# Shaping a nanobody against a DJ-1/PfpI protein

The target is a DJ-1/PfpI domain-containing protein from Sphaerotilaceae.

Target sequence: MNTPTRTVHLYLFEGFADWEAAYAVAGINTPEFQKTPGDWQVKTVAAAGANLTRSMGGLSVMPDIRLSTLFPDDSELLILPGGAGWDKGEHMEAAKKAQEFLDAGKRVAAICGATAGLARLGVLDDRQHTSNALSYLKGVEEYAGSDRYVDEPVVSDRGLLTAGGMSALDFARAIFETLDIYEPDTLEAWYQLNKTGKSAYFAKMAQAAEGR

Starting nanobody, numbered sequentially: EVQLVESGGGVVQPGGSLRLSCAASGFNLEYFSMYWYRQAAGIERELIASIEYWGAINYVDSVKGRFTISRDNSENTMYLQMNSLRAEDTGLYYCAKIYTLGVILFPDLIEELGVWGQGTLVTVSS

Structure prediction before any mutation:
């Protein structure tokens, strides 16, 4: 029984934005094209644990573990998807867990409204970052990171990846690159395939993966 | 190097049984979707059974209930147990590692992108 040795954790909550982390989750859990097939898995984590969680799109998901049982040493990356609750100041236990990850030298990836949750804790103030828009973050009273805002789809700084809500594909590419899950040529072909739908990129992706 | 080697073919009477093996080297078979195809003389290869990397198993209607696909991850080997064999089952049987995204998206690319074994011949005759 081969068990994956590297785990990425996805935070789930009522109303999470299904699509924002979907490319990342699929690519981490799909071994066929990876550098080291079988090493990676995604586990889901929620504040209450074993409560059924409904996505923004109406998918029902049972989380794997409770957030309080997740520690940085158990994980390669914590992913925080968007959802309306961030704007209401919800999910601060998850934002504090992300701060704990970063303080321990581990990685966090936050997209859309999750960046507002990090802003409330001052996490963005001394890191290069992005979000839906600078004006969106300025709506967070505690936010003091305007001088470090970068208007790009995805920004990485010292273990933190941030992305705007419309950048799910770029978010996944940055995650795969940061975690070194795919060979560079495989990843580039994967990105172009998903961006364009052209079958030539699928052929390139398979050829790059096989040449290893 | 990535290789697949089929074995277990032979001559058998109608109603008989054979067990085909597909030994994989150069990769861990467990993490890939794997396929059995057969090719009768003068006909294109046809998919007959698959086992997906997540464990889902599929058969074409003509072999359901008679053929069983399985794998032994410790031996890095896939199997096809063929029971109740018929004359129409005669052909060259191939195993394949074919890159898919859970489904066959680009069927025109199957032979080009796949890794195939040499085939093992199954003859069902009296």
């Amino acid at each position: 029984m081969n068990t994956p040795t590297r785990t990425v954790h996805l935070y789930l909550f009522e109303g999470f934005a299904d699509w924002e982390a979907a490319y990342a989750v699929a690519g981490i859990n799909t071994p066929e094209f990876q550098k080291t097939p079988g090493d990676w898995q995604v586990k889901t984590v929620a504040a209450a644990g074993a409560n059924l969680t409904r996505s923004m799109g109406g998918l029902s998901v049972m989380p794997d573990i409770r957030l309080s049982t997740l520690f940085p040493d158990d994980s390669e990356l914590l992913i925080l998807p968007g959802g309306a609750g961030w704007d209401k100041g919800e999910h601060m236990e998850a934002a504090k867990k992300a701060q704990e990850f970063l303080d321990a030298g581990k990685r966090v990836a936050a997209i859309c409204g999750a960046t507002a949750g990090l802003a409330r804790l001052g996490v963005l103030d001394d890191r290069q970052h992005t979000s839906n828009a600078l004006s969106y973050l300025k709506g967070v009273e505690e936010y003091a990171g305007s001088d470090r805002y970068v208007d790009e789809p995805v920004v990485s700084d010292r273990g933190l990846l941030t992305a705007g809500g419309m950048s799910a594909l770029d978010f996944a590419r940055a995650i795969f690159e940061t975690l070194d899950i795919y060979e560079p040529d495989t990843l580039e072909a994967w990105y172009q395939l998903n961006k364009t739908g052209k079958s030539a990129y699928f052929a390139k992706m398979a050829q790059a993966a096989e040449g290893r | 190097e990535v290789q697949l080697v089929e074995s277990g073919g032979g001559v058998v009477q109608p109603g008989g049984s054979l067990r085909l093996s597909c030994a994989a080297s150069g990769f861990n078979l467990e993490y890939f979707s794997m396929y059995w195809y057969r090719q009768a003389a003068g006909i294109e290869r046809e998919l007959i059974a698959s086992i997906e990397y997540w464990g889902a198993i599929n058969y074409v209607d003509s072999v359901k209930g008679r053929f069983t696909i399985s794998r032994d991850n410790s031996e890095n080997t896939m199997y096809l147990q063929m029971n109740s064999l018929r004359a129409e089952d005669t052909g060259l049987y191939y195993c394949a590692k074919i890159y898919t995204l859970g489904v066959i998206l680009f069927p025109d690319l199957i032979e080009e992108l796949g890794v195939w074994g040499q085939g093992t011949l199954v003859t069902v005759s009296s």

Every structure and outcome here is a computational prediction, and none comes from an assay.

## CDR3 beside the target's Phe202

Does L101W compromise binding relative to the starting design?

Prediction: No, it improves predicted binding and is carried forward. The binder's Leu101 rests against target Phe33 and Phe202, whereas tryptophan only grazes Phe202. Nearby, binder Thr100 gains hydrogen bonds to target Glu32, and binder Tyr99 shifts its packing from target Ala209 and Glu210 to Glu32. The benefit may come from this loop adjustment, since the tryptophan itself touches so little.

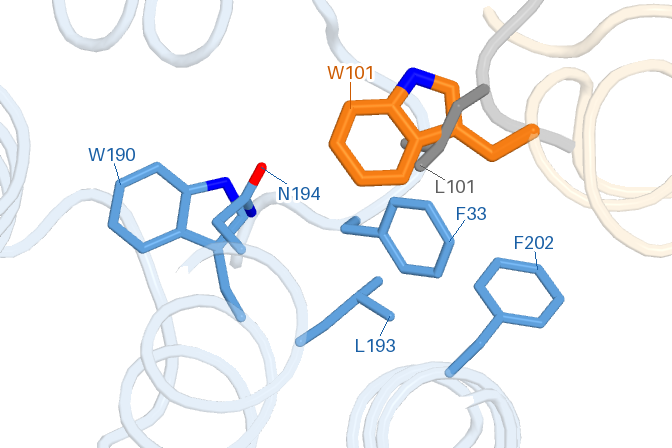
L101W near target Phe33, Leu193 and Phe202, with the old side chain gray, the new one orange and target residues blue. Throughout, dashed lines are the polar contacts of just the one model drawn; only those that persist from model to model count as bonds in the text.

How does the G102L mutant fare against the best design so far?

Prediction: It fares about equally and is not kept. Leucine packs against target Phe202, which glycine hardly reaches, and binder Tyr99 adds contact with target Phe202 and Glu210. The contacts don't explain why this brings no gain.

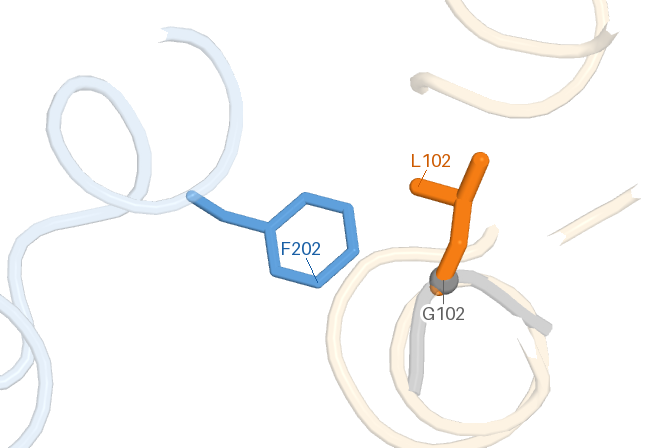
G102L beside target Phe202.

## The binder's loops around target Pro31 and Glu32

Following N28D, F32Y and W101L, how does the binder compare with the best design so far?

Prediction: It is expected to bind better, and all three changes are kept. In CDR1, position 28 makes no lasting target contact as either residue, while Tyr32 holds on to target Glu32 but loses Pro37. The binder's restored Leu101 lies against target Phe202 again. These contacts offer no clear explanation, and no single change can take the credit.

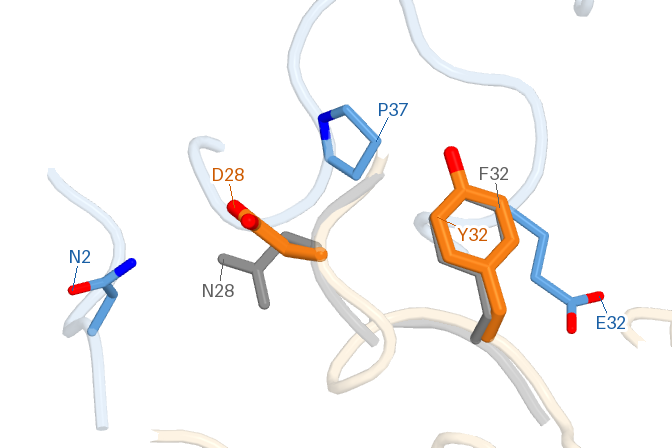
F32Y and N28D, with target Asn2, Glu32 and Pro37.

Do E30N, Y31D and Y32H compromise binding?

Prediction: Yes, predicted binding suffers badly, and no reliable bound structure emerges. Beforehand, binder Glu30 skims the target's N-terminus, and binder Tyr32 touches target Glu32. Binder Tyr31 covers target Pro31, Pro37 and Gly38 and hydrogen-bonds to Asn2. Prolines make good partners for aromatic rings, so a small, charged aspartate there is a plausible culprit.

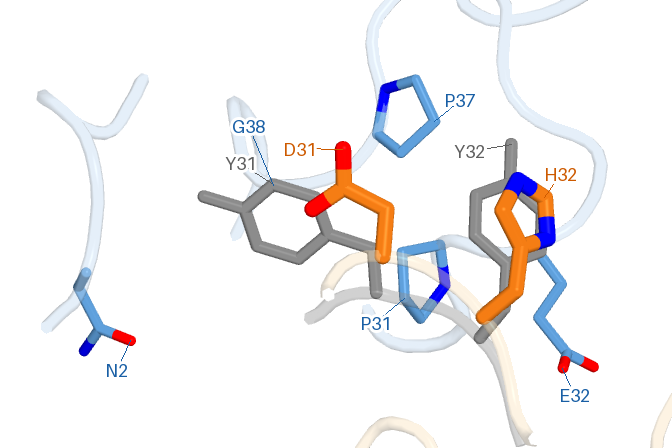
Y31D and Y32H, with target Pro31, Glu32, Pro37 and Gly38.

How does a mutant with E30I, Y53N and T100N fare?

Prediction: It fares worse. Binder Ile30 gains packing against target Met1, but replacing Tyr53 in CDR2 gives up contact with target Thr30, Pro31 and Glu32. Binder Asn100 keeps only its backbone hydrogen bond to target Glu32, and binder Ser33 loses its backbone bond to the same residue. A looser hold on that glutamate may account for the decline.

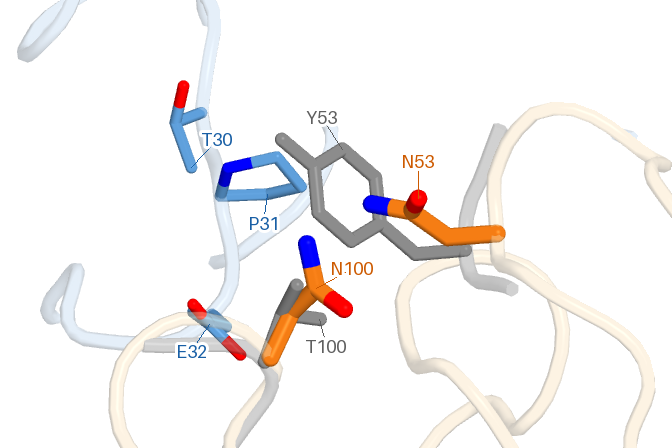
Y53N and T100N, with target Thr30, Pro31 and Glu32.

## Aromatic side chains facing the target's loop and helices

Following Y31V, Y99R and L109K, how does the binder compare?

Prediction: It is modelled as binding far worse, with no dependable placement on the target. Besides removing binder Tyr31, this mutant replaces CDR3's Tyr99, which touches target Glu32, Phe33 and Ala206 and hydrogen-bonds to Glu210. Arginine might seem suited to those glutamates, but it would struggle to reproduce the ring's packing. Binder Leu109 only brushes target Ser199 and Phe202, making the lost tyrosines the likelier causes.

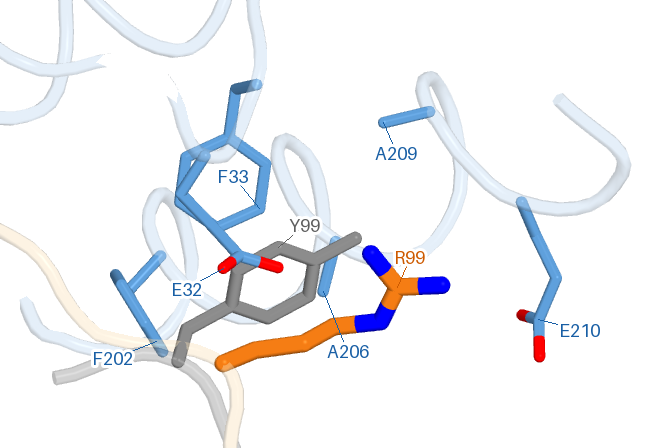
Y99R among target Glu32, Phe33, Phe202, Ala206 and Glu210.

Do Y31F, I98F and F106Y compromise binding?

Prediction: Yes, computed binding is weaker. Binder Phe31 still covers the target's proline patch but lacks the hydroxyl that bonds to target Asn2. Binder Phe106 meets target Leu193, Ser199 and Phe202, and as tyrosine it loses Leu193. Either loss could matter, while binder position 98 stays at the fringe of target Glu32.

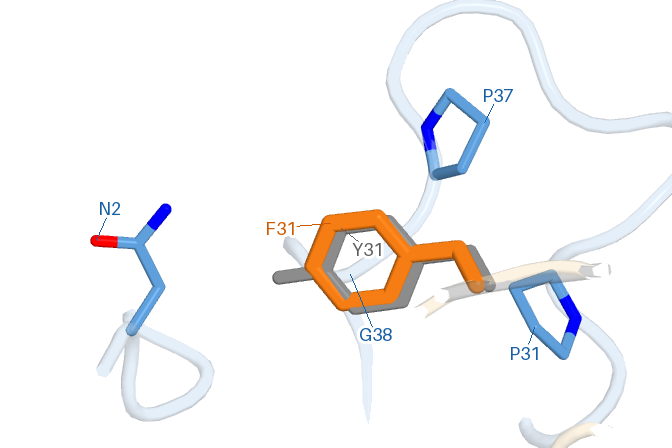
Y31F, with target Asn2, Pro31, Pro37 and Gly38.

How does the pairing of Y99I and F106N fare?

Prediction: It fares far worse, and the complex cannot be modelled with confidence. Two CDR3 rings disappear together. Isoleucine cannot supply Tyr99's hydrogen bond to target Glu210, and polar asparagine seems a poor match for the greasy target Leu193 and Phe202.

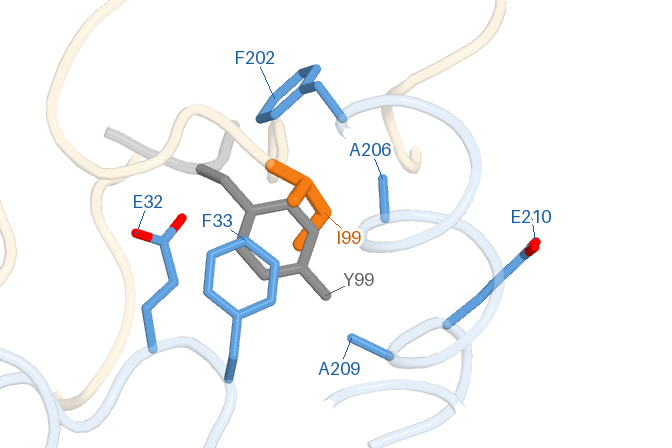
Y99I among target Glu32, Phe33, Phe202, Ala206 and Glu210.

Following Y53N alone, how does the binder compare with the best design so far?

Prediction: It is expected to bind worse. Binder Tyr53 spreads across target Thr30, Pro31 and Glu32, while asparagine scarcely reaches Glu32. With the change isolated, we can infer that the broad ring is useful here, and that its loss probably also hurts the earlier mutant containing Y53N.

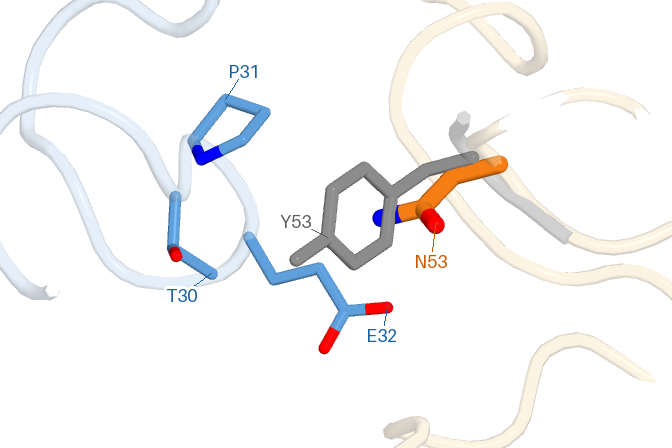
Y53N beside target Thr30, Pro31 and Glu32.

Do Y32W, Y53H and L109V compromise binding?

Prediction: Yes, predicted binding falls sharply, leaving no trustworthy pose. Binder Tyr32 and Tyr53 both lean on target Glu32, so enlarging one ring while shrinking the other may spoil the fit. Valine also shortens the binder's peripheral Leu109, and the effects cannot be separated.

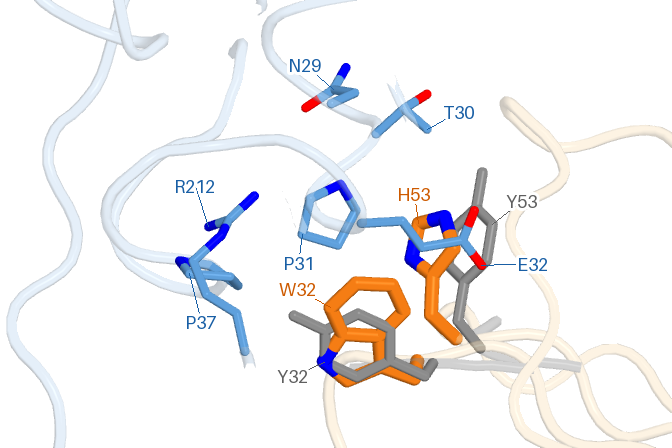
Y53H and Y32W, with target Thr30, Pro31, Glu32 and Pro37.

## CDR1 and CDR3 across the interface

How does a mutant with L101R and L109Y fare?

Prediction: It fares far worse, with no convincing bound arrangement. Arginine brings a charge to where binder Leu101 meets target Phe202, and tyrosine adds bulk where binder Leu109 makes only glancing contact. Disrupted hydrophobic packing is one possible reason.

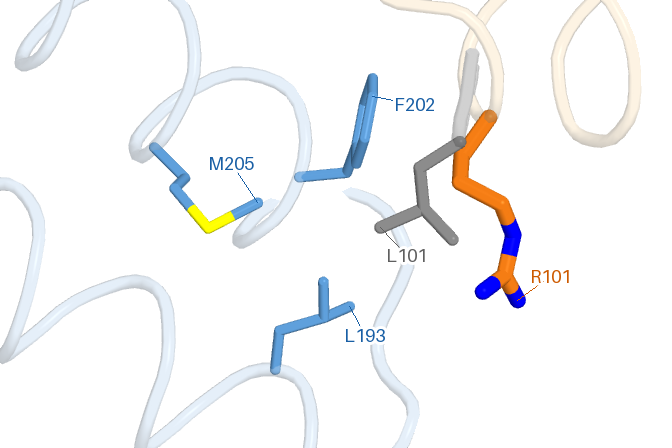
L101R near target Leu193, Phe202 and Met205.

Following Y32M and G102L, how does the binder compare?

Prediction: Its computed binding is better, and it becomes the best design so far. Binder Met32 preserves the contact with target Glu32, and Leu102 settles against target Phe202, though binder Leu113 leaves that ring. The binder also gains packing from Glu30 to target Met1, and from Tyr99 and framework Val2 to target Glu210. G102L alone is neutral in an earlier background, so the gain could reflect methionine, the pairing or the altered surroundings.

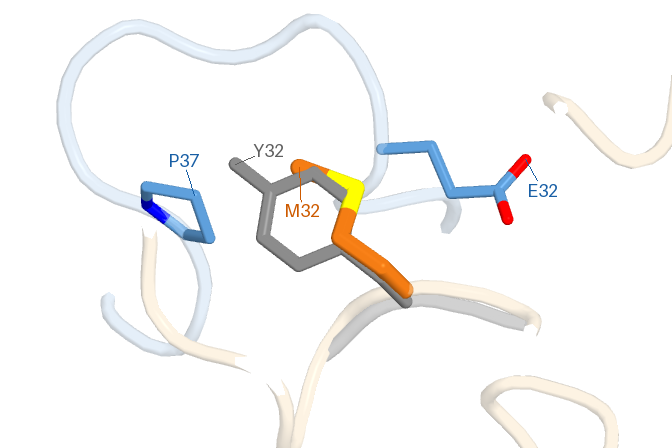
Y32M beside target Glu32 and Pro37.

Do Y31I and V115W compromise binding?

Prediction: Yes, modelled binding is far weaker. Binder Ile31 keeps target Pro37 but lets go of Pro31 and Gly38. Binder Trp115 gains packing against target Glu210 as binder Val2 loses it. Binder Tyr53 adds a hydrogen bond to target Thr30, while Ser33 loses its backbone bond to target Glu32. The new contacts apparently cannot offset the losses.

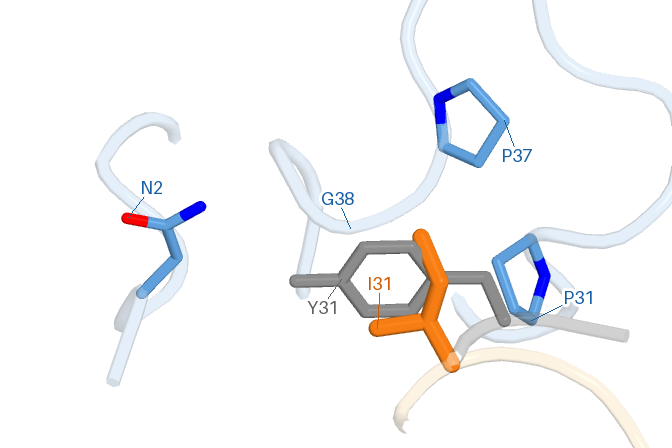
Y31I, with target Asn2, Pro31, Pro37 and Gly38.

How does the combination of L101Y and L102M fare?

Prediction: It fares far worse. Both binder leucines touch target Phe202. Met102 still does, but Tyr101 finds no steady partner, and binder Val2 loses target Glu210. Bulk or lost contact at position 101 is an incomplete explanation, because tryptophan helps there in the starting design while hardly touching the target.

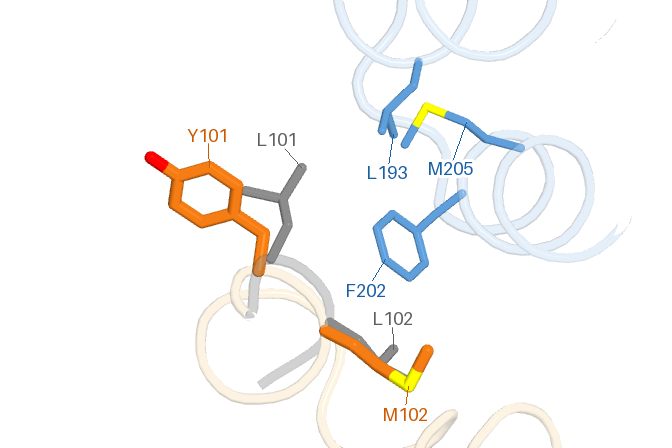
L101Y and L102M near target Leu193, Phe202 and Met205.

Following E30S, F106N and L113Y, how does the binder compare?

Prediction: It is expected to bind far worse. Binder Asn106 loses target Leu193 and only skims Ser199 and Phe202. Binder Ser30 retreats from target Met1, and binder Val2 from target Glu210. There are gains, including binder Tyr113 reaching beyond target Ala203 to Ala206 and Gln207. Still, both mutants containing F106N do badly, which suggests that the ring matters, although neither isolates it.

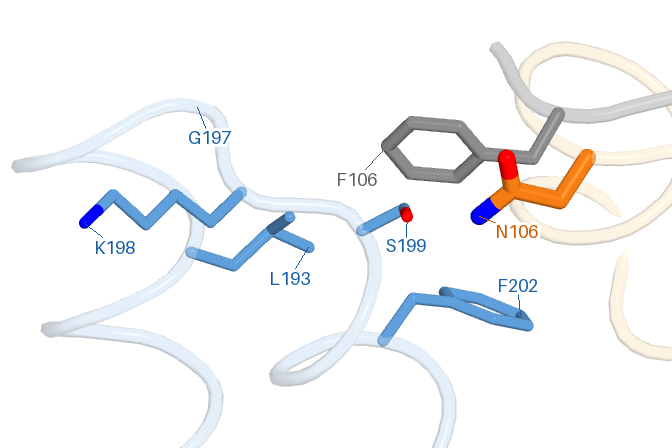
F106N, with target Leu193, Ser199 and Phe202.

Do Y99T and L102I compromise binding?

Prediction: Yes, the predicted loss is large, and the binder has no reliable position on the target. Binder Tyr99 spans target Glu32, Phe33, Phe202, Ala206 and Glu210, a reach threonine is unlikely to match. Isoleucine's branching near the backbone might also disturb position 102's fit against target Phe202.

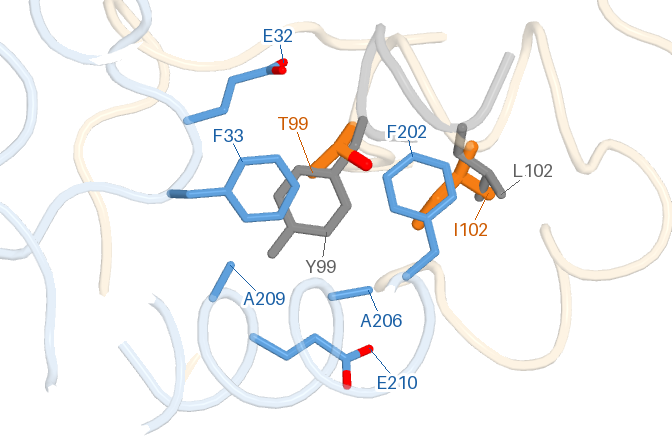
Y99T and L102I, with target Glu32, Phe33, Phe202, Ala206 and Glu210.

## What this target wants from a binder

The overall best design comes from the Y32M and G102L mutant. It differs from the start by N28D, F32M and G102L, with position 101 back to leucine. It is predicted to bind far better than the starting design, though confidence in its interface is moderate.

Final sequence: EVQLVESGGGVVQPGGSLRLSCAASGFDLEYMSMYWYRQAAGIERELIASIEYWGAINYVDSVKGRFTISRDNSENTMYLQMNSLRAEDTGLYYCAKIYTLLVILFPDLIEELGVWGQGTLVTVSS

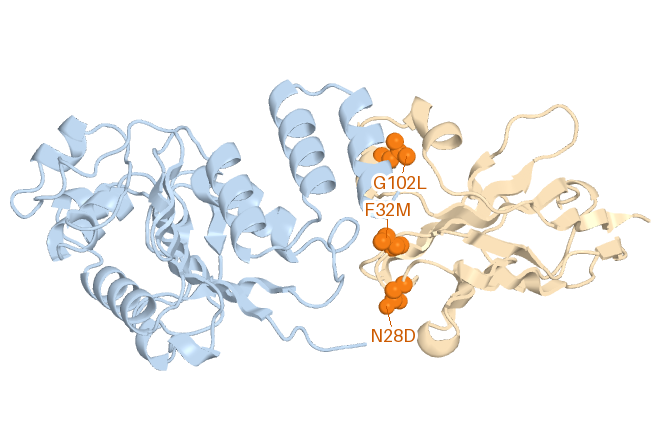
The final complex, with the target pale blue, the binder pale orange and side chains that differ from the start as orange spheres.

The predictions favor an aromatic core on the binder: Tyr31 over target Pro31, Pro37 and Gly38, Tyr53 along target Thr30 to Glu32, Tyr99 between that loop and the helical surface, and Phe106 against target Leu193, Ser199 and Phe202. Of these, only Tyr53 is tested alone.

Around that core, they favor hydrogen bonds from binder Ser33 and Thr100 to target Glu32, with target Glu210 held by a salt bridge from binder Lys97 and a hydrogen bond from Tyr99. Leucines at binder positions 101 and 102 suit target Phe202, and binder position 32 needs no ring, since methionine serves in the best combination.

They disfavor combinations that swap the core rings for smaller or charged side chains, even when bulkier residues add contacts elsewhere.